# Editing a minibinder against an Ekhidna response regulator

The target was a response regulator from Ekhidna sp., or possibly one domain of it.

Target sequence: MINNRAVEDELHILLIDDDPMINFLNKIIIEKSNIGAKISEITQAEHALKEISVGNLNPSLILLDLNMPVMDGWEFVEQFEKLSNRSLGAKIIILSSSINPSDKEKASSLSTISDFYSKPLSLEMIKEIKDRFVN

Starting binder: SLKELQAEVDAFAQKVFEPPEFDDKLAFEQVKAQAKLFRAMEKELAEGGADPELEAEARRVKDKIFTKLGKLFELTDDEALKAEMEELKRKVQ

The two are predicted to dock like this:
């Protein structure tokens, strides 16, 4: 047998935040939740787009920070929706420290964006994500 | 200088990634270094007048500090460390 695991059932989470320590801490929180996800970390939104566009990364779920230099999170979403391989079906969860109503409204208008959390990633949020994406 | 403080922040972050296990105290040291950088930015803004680019950067740094403190609260069982984190949170606000 090549693999006893159902590879197609494994959740692959891509973390995009320009602060590598935030990516690391999010990874630790996700690992402690025992959700069983494969975790990739990238600090540059343009690099993430390139890796997805060429097929080197095929995440099921993207946890995306909005406030990044060079390419911010909204620019990432815009470019992500233009990718020719969007049939991969990845969903985006935005993590924001802001309670800006216009950002929340904008996120809700885009089907690619699954959720908008205005608080830091927590074990409770991971449980909600697990129920939605692993169920 | 701001450059020197930024280098200190980066050095602590690199040390956090080296251990095979998460070290909550070392991670908090990185956040404290970043708070020191943030307070220096506030001081420069208060003394130097309007600087929209520095103001935006200070806001980003503050957001990163609060985000990391929230995550450390989830990851640590050290009550003394949590008390220090609450004090830092008040100083940064």
């Amino acid at each position: 047998m090549i693999n006893n695991r159902a590879v197609e059932d494994e959740l692959h989470i891509l973390l995009i935040d320009d602060d590598p320590m935030i990516n690391f801490l999010n990874k630790i929180i996700i690992e402690k939740s025992n959700i069983g996800a494969k975790i990739s970390e990238i600090t540059q939104a343009e690099h993430a787009l390139k890796e997805i566009s060429v097929g080197n990364l095929n995440p099921s779920l993207i946890l995306l920070d909005l406030n990044m230099p060079v390419m911010d999170g909204w620019e990432f979403v815009e470019q992500f929706e233009k990718l020719s391989n969007r049939s991969l079906g990845a969903k985006i969860i935005i993590l924001s420290s802001s309670i800006n109503p216009s950002d929340k409204e904008k996120a809700s208008s885009l089907s690619t964006i699954s959720d908008f959390y205005s608080k830091p990633l927590s074990l409770e949020m991971i449980k909600e994500i697990k129920d939605r994406f692993v169920n | 200088s701001l450059k020197e403080l930024q280098a200190e922040v980066d050095a602590f972050a690199q040390k956090v990634f080296e251990p095979p296990e998460f070290d909550d105290k070392l991670a908090f040291e990185q956040v404290k270094a970043q708070a020191k950088l943030f307070r220096a930015m506030e001081k420069e803004l208060a003394e130097g007048g309007a600087d929209p680019e520095l103001e935006a950067e200070a806001r980003r740094v503050k957001d990163k500090i609060f985000t990391k403190l929230g995550k450390l609260f989830e990851l640590t069982d050290d009550e003394a460390l949590k008390a220090e984190m609450e004090e830092l949170k008040r100083k940064v606000q």

All structures and binding effects described here came from computational prediction, not from laboratory tests.

## Candidate 1: F22->Q/R60->N

My guess from the prediction was that these edits greatly weakened binding relative to the starting design, the first template. Binder loop residue F22 had packed on target L25, while R60 in helix 3 formed a salt bridge with target D18. No reliable pose emerged, perhaps because the neutral amides supplied neither hydrophobic surface nor charge.

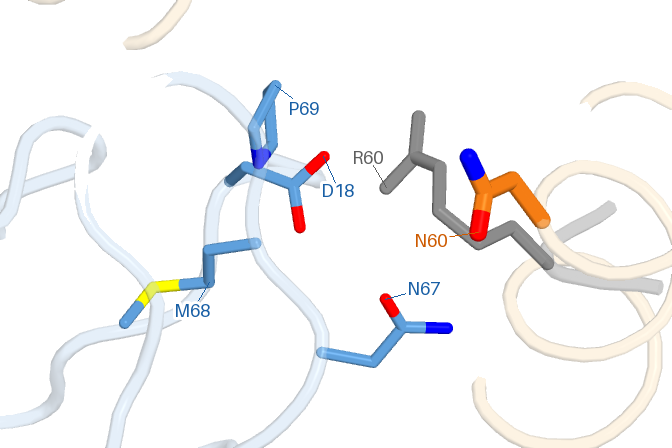
R60->N overlaid on the template's pose near target D18 and N67, with the old side chain gray, the new one orange and target residues blue. The close-ups each come from a single predicted structure, whose polar contacts are dashed; the text counts only contacts that most of the models share.

## Candidate 2: L72->M/L75->A

This change seemed to hurt predicted binding badly. In binder helix 3, L72 had grazed target L25, and L75 had covered target I28, I29 and K32. Alanine probably left that greasy patch exposed, although the new pose was too uncertain to tell.

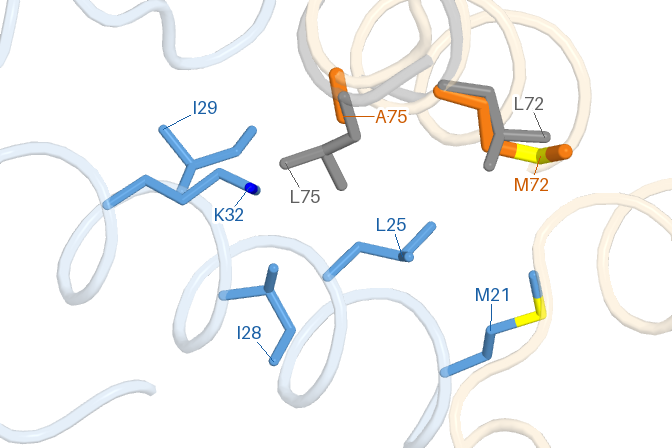
L72->M/L75->A overlaid on the template's pose near target L25, I28 and I29.

## Candidate 3: R60->F/D63->M/K64->D

This mutant was classed as strongly affinity-reducing in the model. Binder K64, in helix 3, had formed salt bridges with target D17, D18 and D65, and neighboring D63 had hydrogen-bonded to target S97. No dependable pose remained. Aspartate at 64 would likely repel the acidic cluster, with R60 no longer there to offset it.

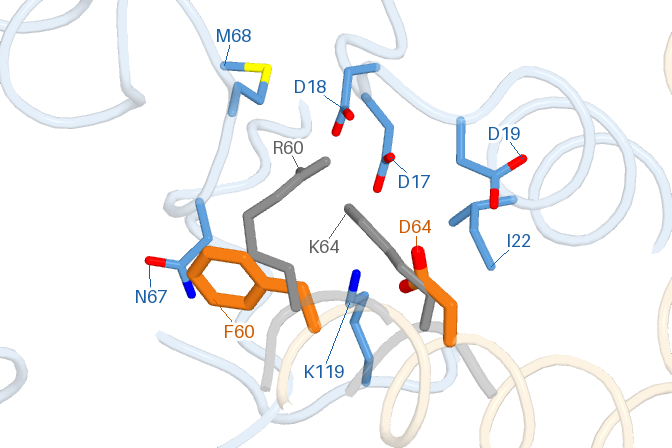
R60->F/K64->D beside target D17, D18 and D19.

## Candidate 4: R60->M/D63->E/K64->Q

The sequence containing these edits was predicted to bind more loosely, and its placement was uncertain. The drop was smaller than in candidate 3, possibly because glutamine only removed the charge at binder position 64 instead of reversing it.

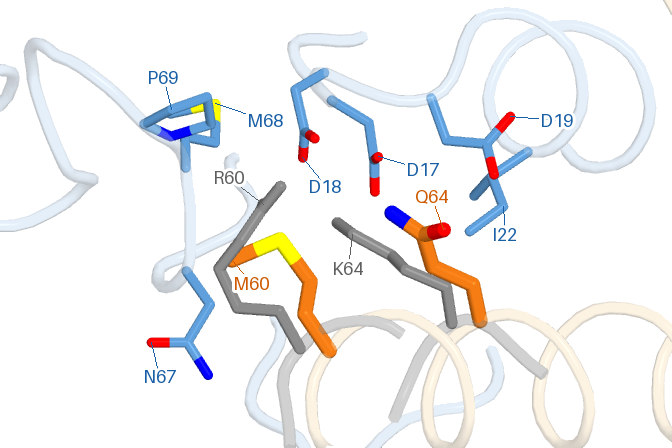
R60->M/K64->Q beside target D17, D18 and N67.

## Candidate 5: F22->V/Q30->M/E74->D

My reading of the model was that these edits weakened binding. Binder V22 lay against target F24 instead of L25, and binder V16 lost its own contact with F24. M30, in binder helix 2, still met target M21. In helix 3, the shorter D74 lost the contact E74 had made with target S122. Thinner packing may have explained the decline.

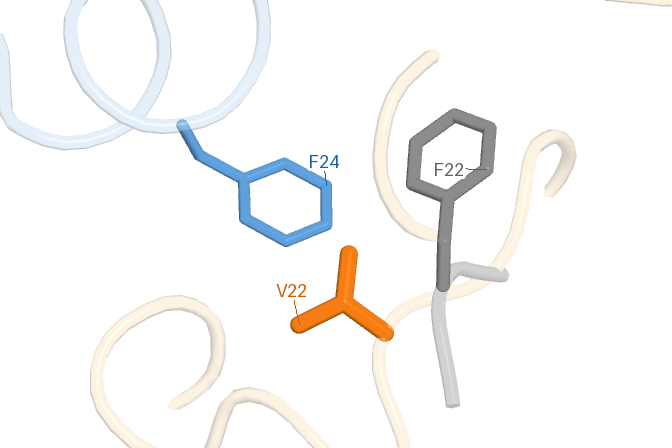
F22->V beside target F24, with the old binder overlaid on the new pose.

## Candidate 6: F22->L/K64->G/T67->V

The change appeared to do great harm to modelled binding, leaving no trustworthy pose. Leucine and valine could plausibly have preserved packing on target L25 and I22. Glycine, however, removed the salt bridges of binder K64 and may have destabilized helix 3.

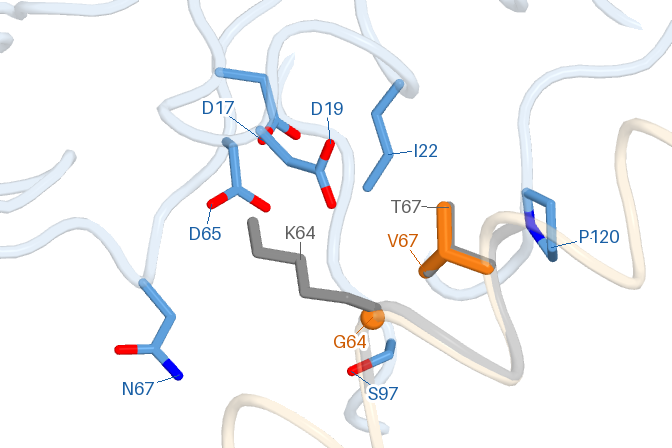
K64->G/T67->V overlaid on the template's pose near target D17, I22 and D65.

## Candidate 7: V31->I/R60->Y/K68->R

The predicted classification was strongly affinity-reducing. Binder V31, in helix 2, had only brushed target M21. K68, in helix 3, had paired with target D19 while lying across M21, I22 and L25. Arginine kept the charge but may have fitted poorly, and tyrosine gave up the charge at binder position 60. The unresolved pose could not separate these explanations.

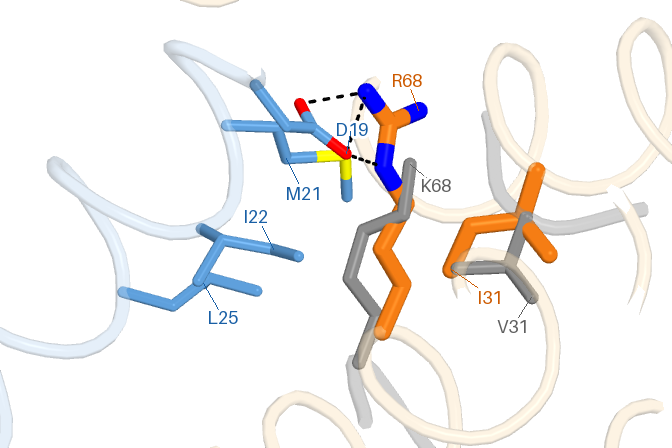
V31->I/K68->R beside target D19, M21 and L25.

## Candidate 8: Q34->F/K64->M/L75->Y

This sequence bound far more loosely in the prediction and found no clear placement. Methionine resembled binder K64 in shape but could not pair with the target's aspartates. Aromatic rings replacing binder Q34, in helix 2 near target D19, and L75 may have added crowding.

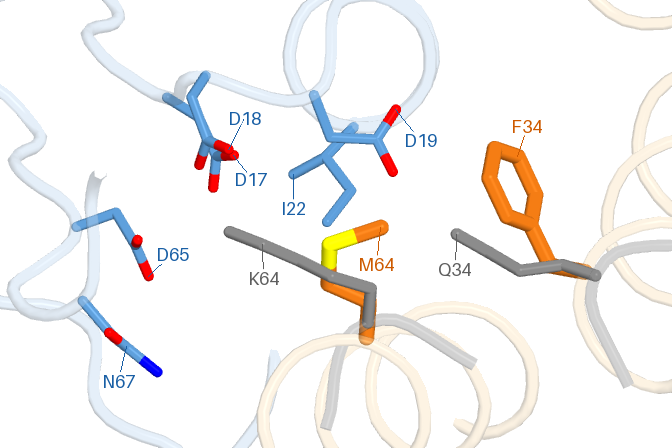
Q34->F/K64->M overlaid on the template's pose near target D17, D19 and D65.

## Candidate 9: K64->S/K68->E/L75->V

I took the prediction to mean much weaker binding. The binder lost both lysines facing the acidic patch and gained a glutamate near target D19. Repulsion, together with less coverage of target I28 and I29, could explain why no pose was credible.

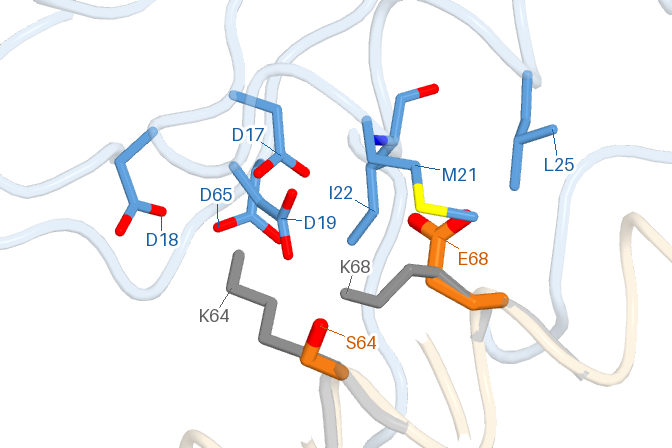
K64->S/K68->E overlaid on the template's pose near target D17, D19 and D65.

## Candidate 10: F17->K/K68->M

These edits seemed very damaging in the model, which could not place the binder reliably. F17, in binder helix 1, had packed on target P20, M21 and F24, an unlikely home for a charge. Methionine at binder position 68 forfeited the salt bridge to target D19.

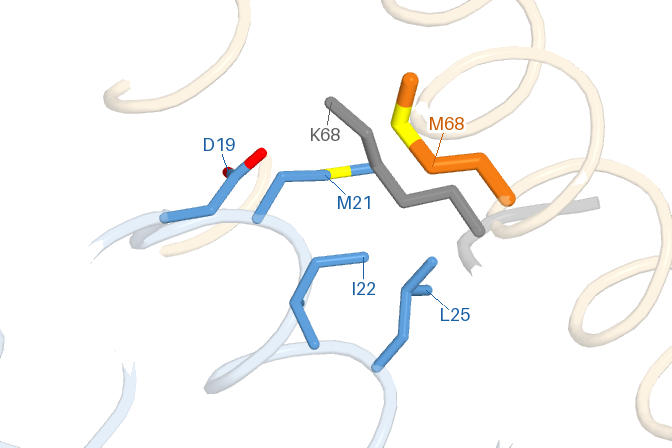
K68->M beside target D19, M21, I22 and L25.

## Candidate 11: F17->W/K64->D

The mutant fell into the strongly affinity-reducing class by prediction, again with an uncertain pose. Tryptophan kept binder position 17 aromatic, though bulkier. The likelier problem was an aspartate facing target D17, D18 and D65.

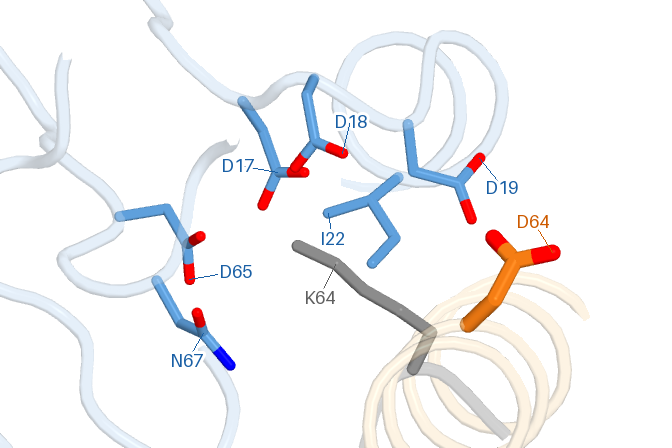
K64->D overlaid on the template's pose near target D17, D18 and D65.

## Candidate 12: Q34->Y/R60->T/K64->N

The sequence carrying these edits was expected to bind much more loosely. Short, neutral residues at binder positions 60 and 64 could not replace the salt bridges to the target's aspartates. With no settled pose, the role of binder Y34 stayed unknown.

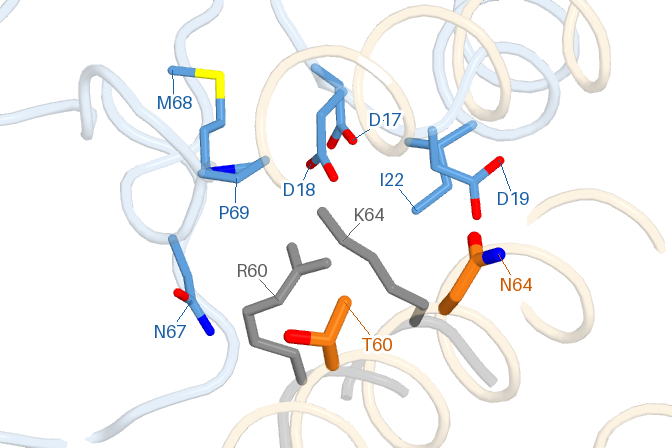
R60->T/K64->N overlaid on the template's pose near target D17, D18 and N67.

## Candidate 13: K68->H/L72->I

My guess, going by the model, was a large loss of binding. Histidine, shorter and mostly neutral, probably could not reach target D19 as binder K68 had. Branched I72 may also have suited the binder's helix less well. No convincing pose was found.

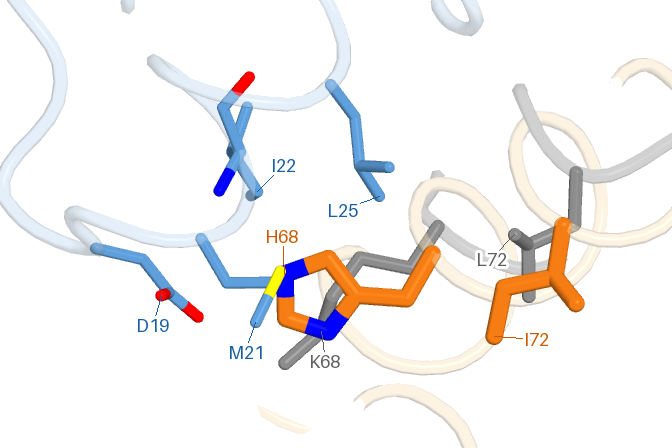
K68->H/L72->I beside target D19, I22 and L25.

## Candidate 14: F22->P/K36->R/K71->L

This change seemed to help predicted binding greatly, and it became the template. In binder helix 3, K71 had touched target L25 and I29 and hydrogen-bonded to N26. L71 gave up that bond and packed on target L25, P120 and L121, a hydrophobic site that plausibly preferred leucine. Binder P22 moved onto target M21 and F24 and may have stiffened the loop. R36, in helix 2, made no lasting contact.

Binder A27 also reached target M21, and binder D63 paired with target K119, although binder K64 now sat near that positive charge. Binder F17 lost target M21, and binder E74 lost target S122. No single edit could be credited.

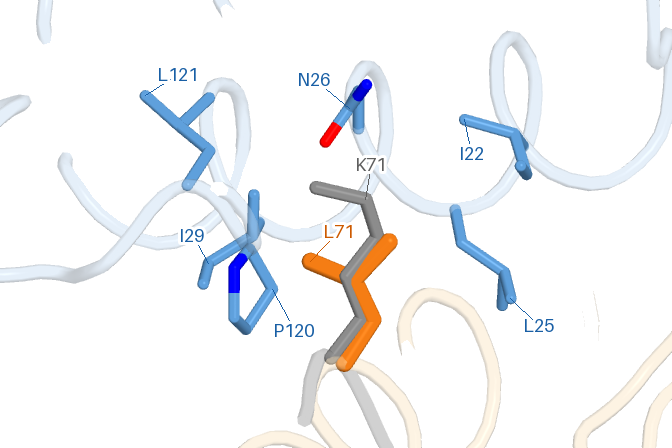
K71->L beside target L25, N26, P120 and L121.

## Candidate 15: Q30->N/F73->Y

This mutant was classed as affinity-enhancing in the model and replaced the template. Binder N30 touched target M21, as glutamine had, while position 73 in helix 3 stayed out of steady contact. A new salt bridge joined binder loop residue E21 to target K27. The edited residues' own contacts did not explain the gain.

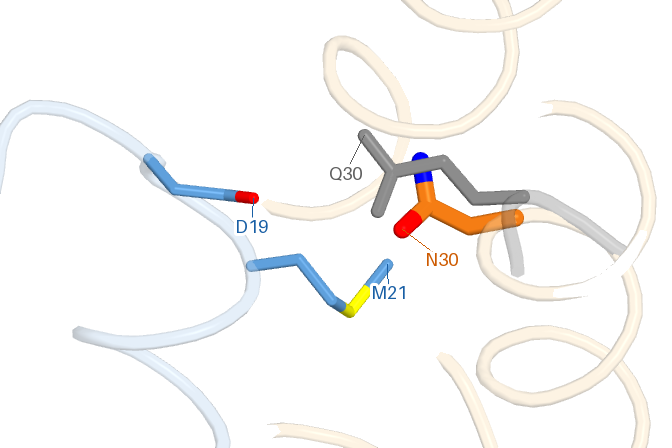
Q30->N beside target D19 and M21.

## Candidate 16: F12->Y/D63->V/E74->T

The sequence with these edits was predicted to bind more loosely than the new template. Binder V63 still touched target S97 but lost the hydrogen bond to it and the salt bridge to K119. Y12, in binder helix 1, lost a faint contact with target M21, while binder T74 retained target I29 and L123.

The salt bridges from binder E21 to target K27 and from binder K64 to target D17 also vanished. These polar losses apparently outweighed new packing by binder F17, T67 and L75, and the removal of a charge near target D65.

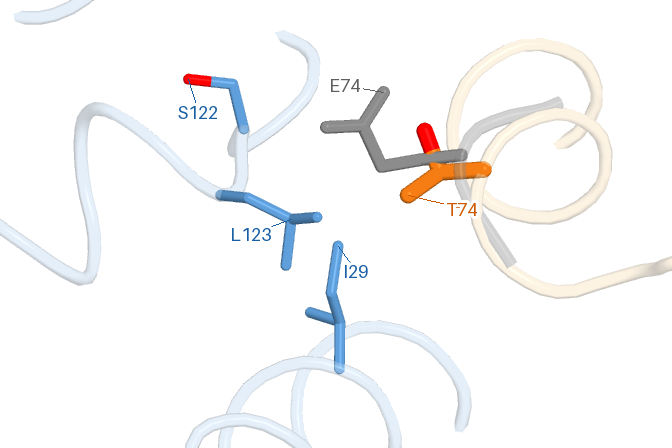
E74->T beside target I29, S122 and L123.

## Candidate 17: D63->L/L72->R/L75->E

I read the prediction as much weaker binding, with no reliable pose. Binder L72 and L75 had rested on target L25, I28 and I29, where charged replacements were probably costly to bury. Leucine also removed the polar links of binder D63.

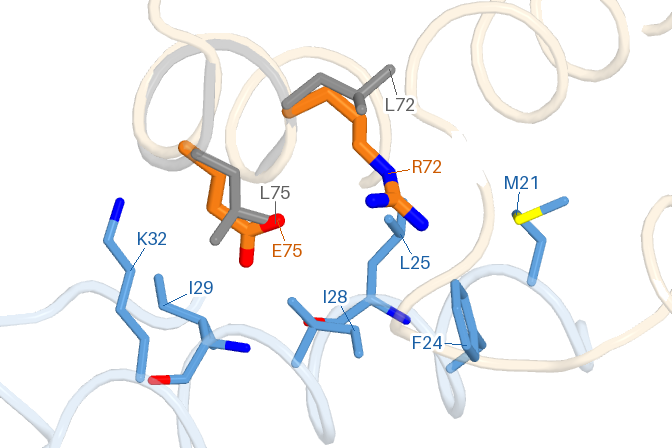
L72->R/L75->E overlaid on the template's pose near target L25, I28 and I29.

## Candidate 18: P22->D/L71->R

The change appeared to hurt modelled binding severely and left the pose undefined. Binder P22 had lain on target M21 and F24, and binder L71 among target L25, I29, P120 and L121. Both edits put charges against hydrophobic surfaces, a likely reason for the loss.

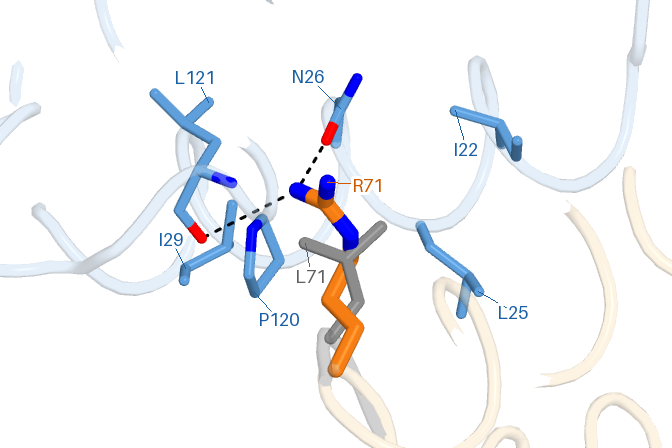
L71->R beside target L25, I29, P120 and L121.

## Candidate 19: R60->D/L71->Y

The computed classification was strongly affinity-reducing. Binder Y71 kept leucine's contacts and added hydrogen bonds to target N26 and the L121 backbone. However, binder D60 only skimmed target N67, where arginine had packed. Binder E21 and P22 lost target F24, and E21 also lost target K27. Either an acid near the target's aspartates or the larger ring may have shifted the binder.

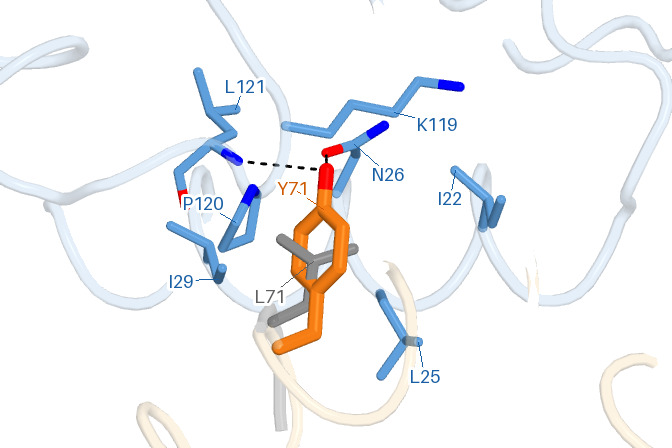
L71->Y beside target N26, P120 and L121.

## What the predictions favored

Candidate 15 was the best overall, carrying F22->P/Q30->N/K36->R/K71->L/F73->Y. It had a confidently modelled interface and was predicted to bind far better than the start.

Final binder: SLKELQAEVDAFAQKVFEPPEPDDKLAFENVKAQARLFRAMEKELAEGGADPELEAEARRVKDKIFTKLGLLYELTDDEALKAEMEELKRKVQ

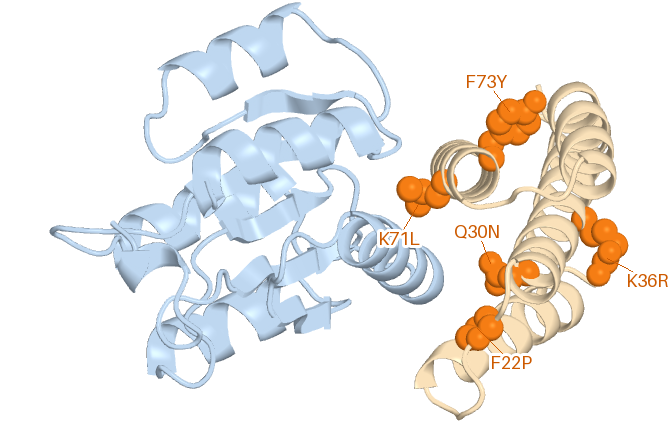
The whole final complex, with the target pale blue, the binder pale orange and side chains that differ from the start as orange spheres.

Because edits always came in groups, preferences at individual positions remained inferences. The predictions favored positive charge facing the target's acidic patch, with binder K64 at target D17, D18 and D65, and binder K68 at target D19. Every candidate replacing either lysine fared worse, even the one with arginine at 68. The same held for binder R60, which ended up packed on target N67. Acidic residues suited other places, with binder D63 at target S97 and K119, and binder E21 at target K27.

Elsewhere, the predictions favored nonpolar packing. Binder L71, L72 and L75 together covered target L25, I28, I29, P120 and L121, flanked by binder T67 and E74. Binder A13, V16, F17, P22 and A27, with N30, enclosed target P20, M21 and F24. The models argued against neutralizing or reversing the charges facing the aspartates, putting charges on these hydrophobic contacts, and shrinking binder L75.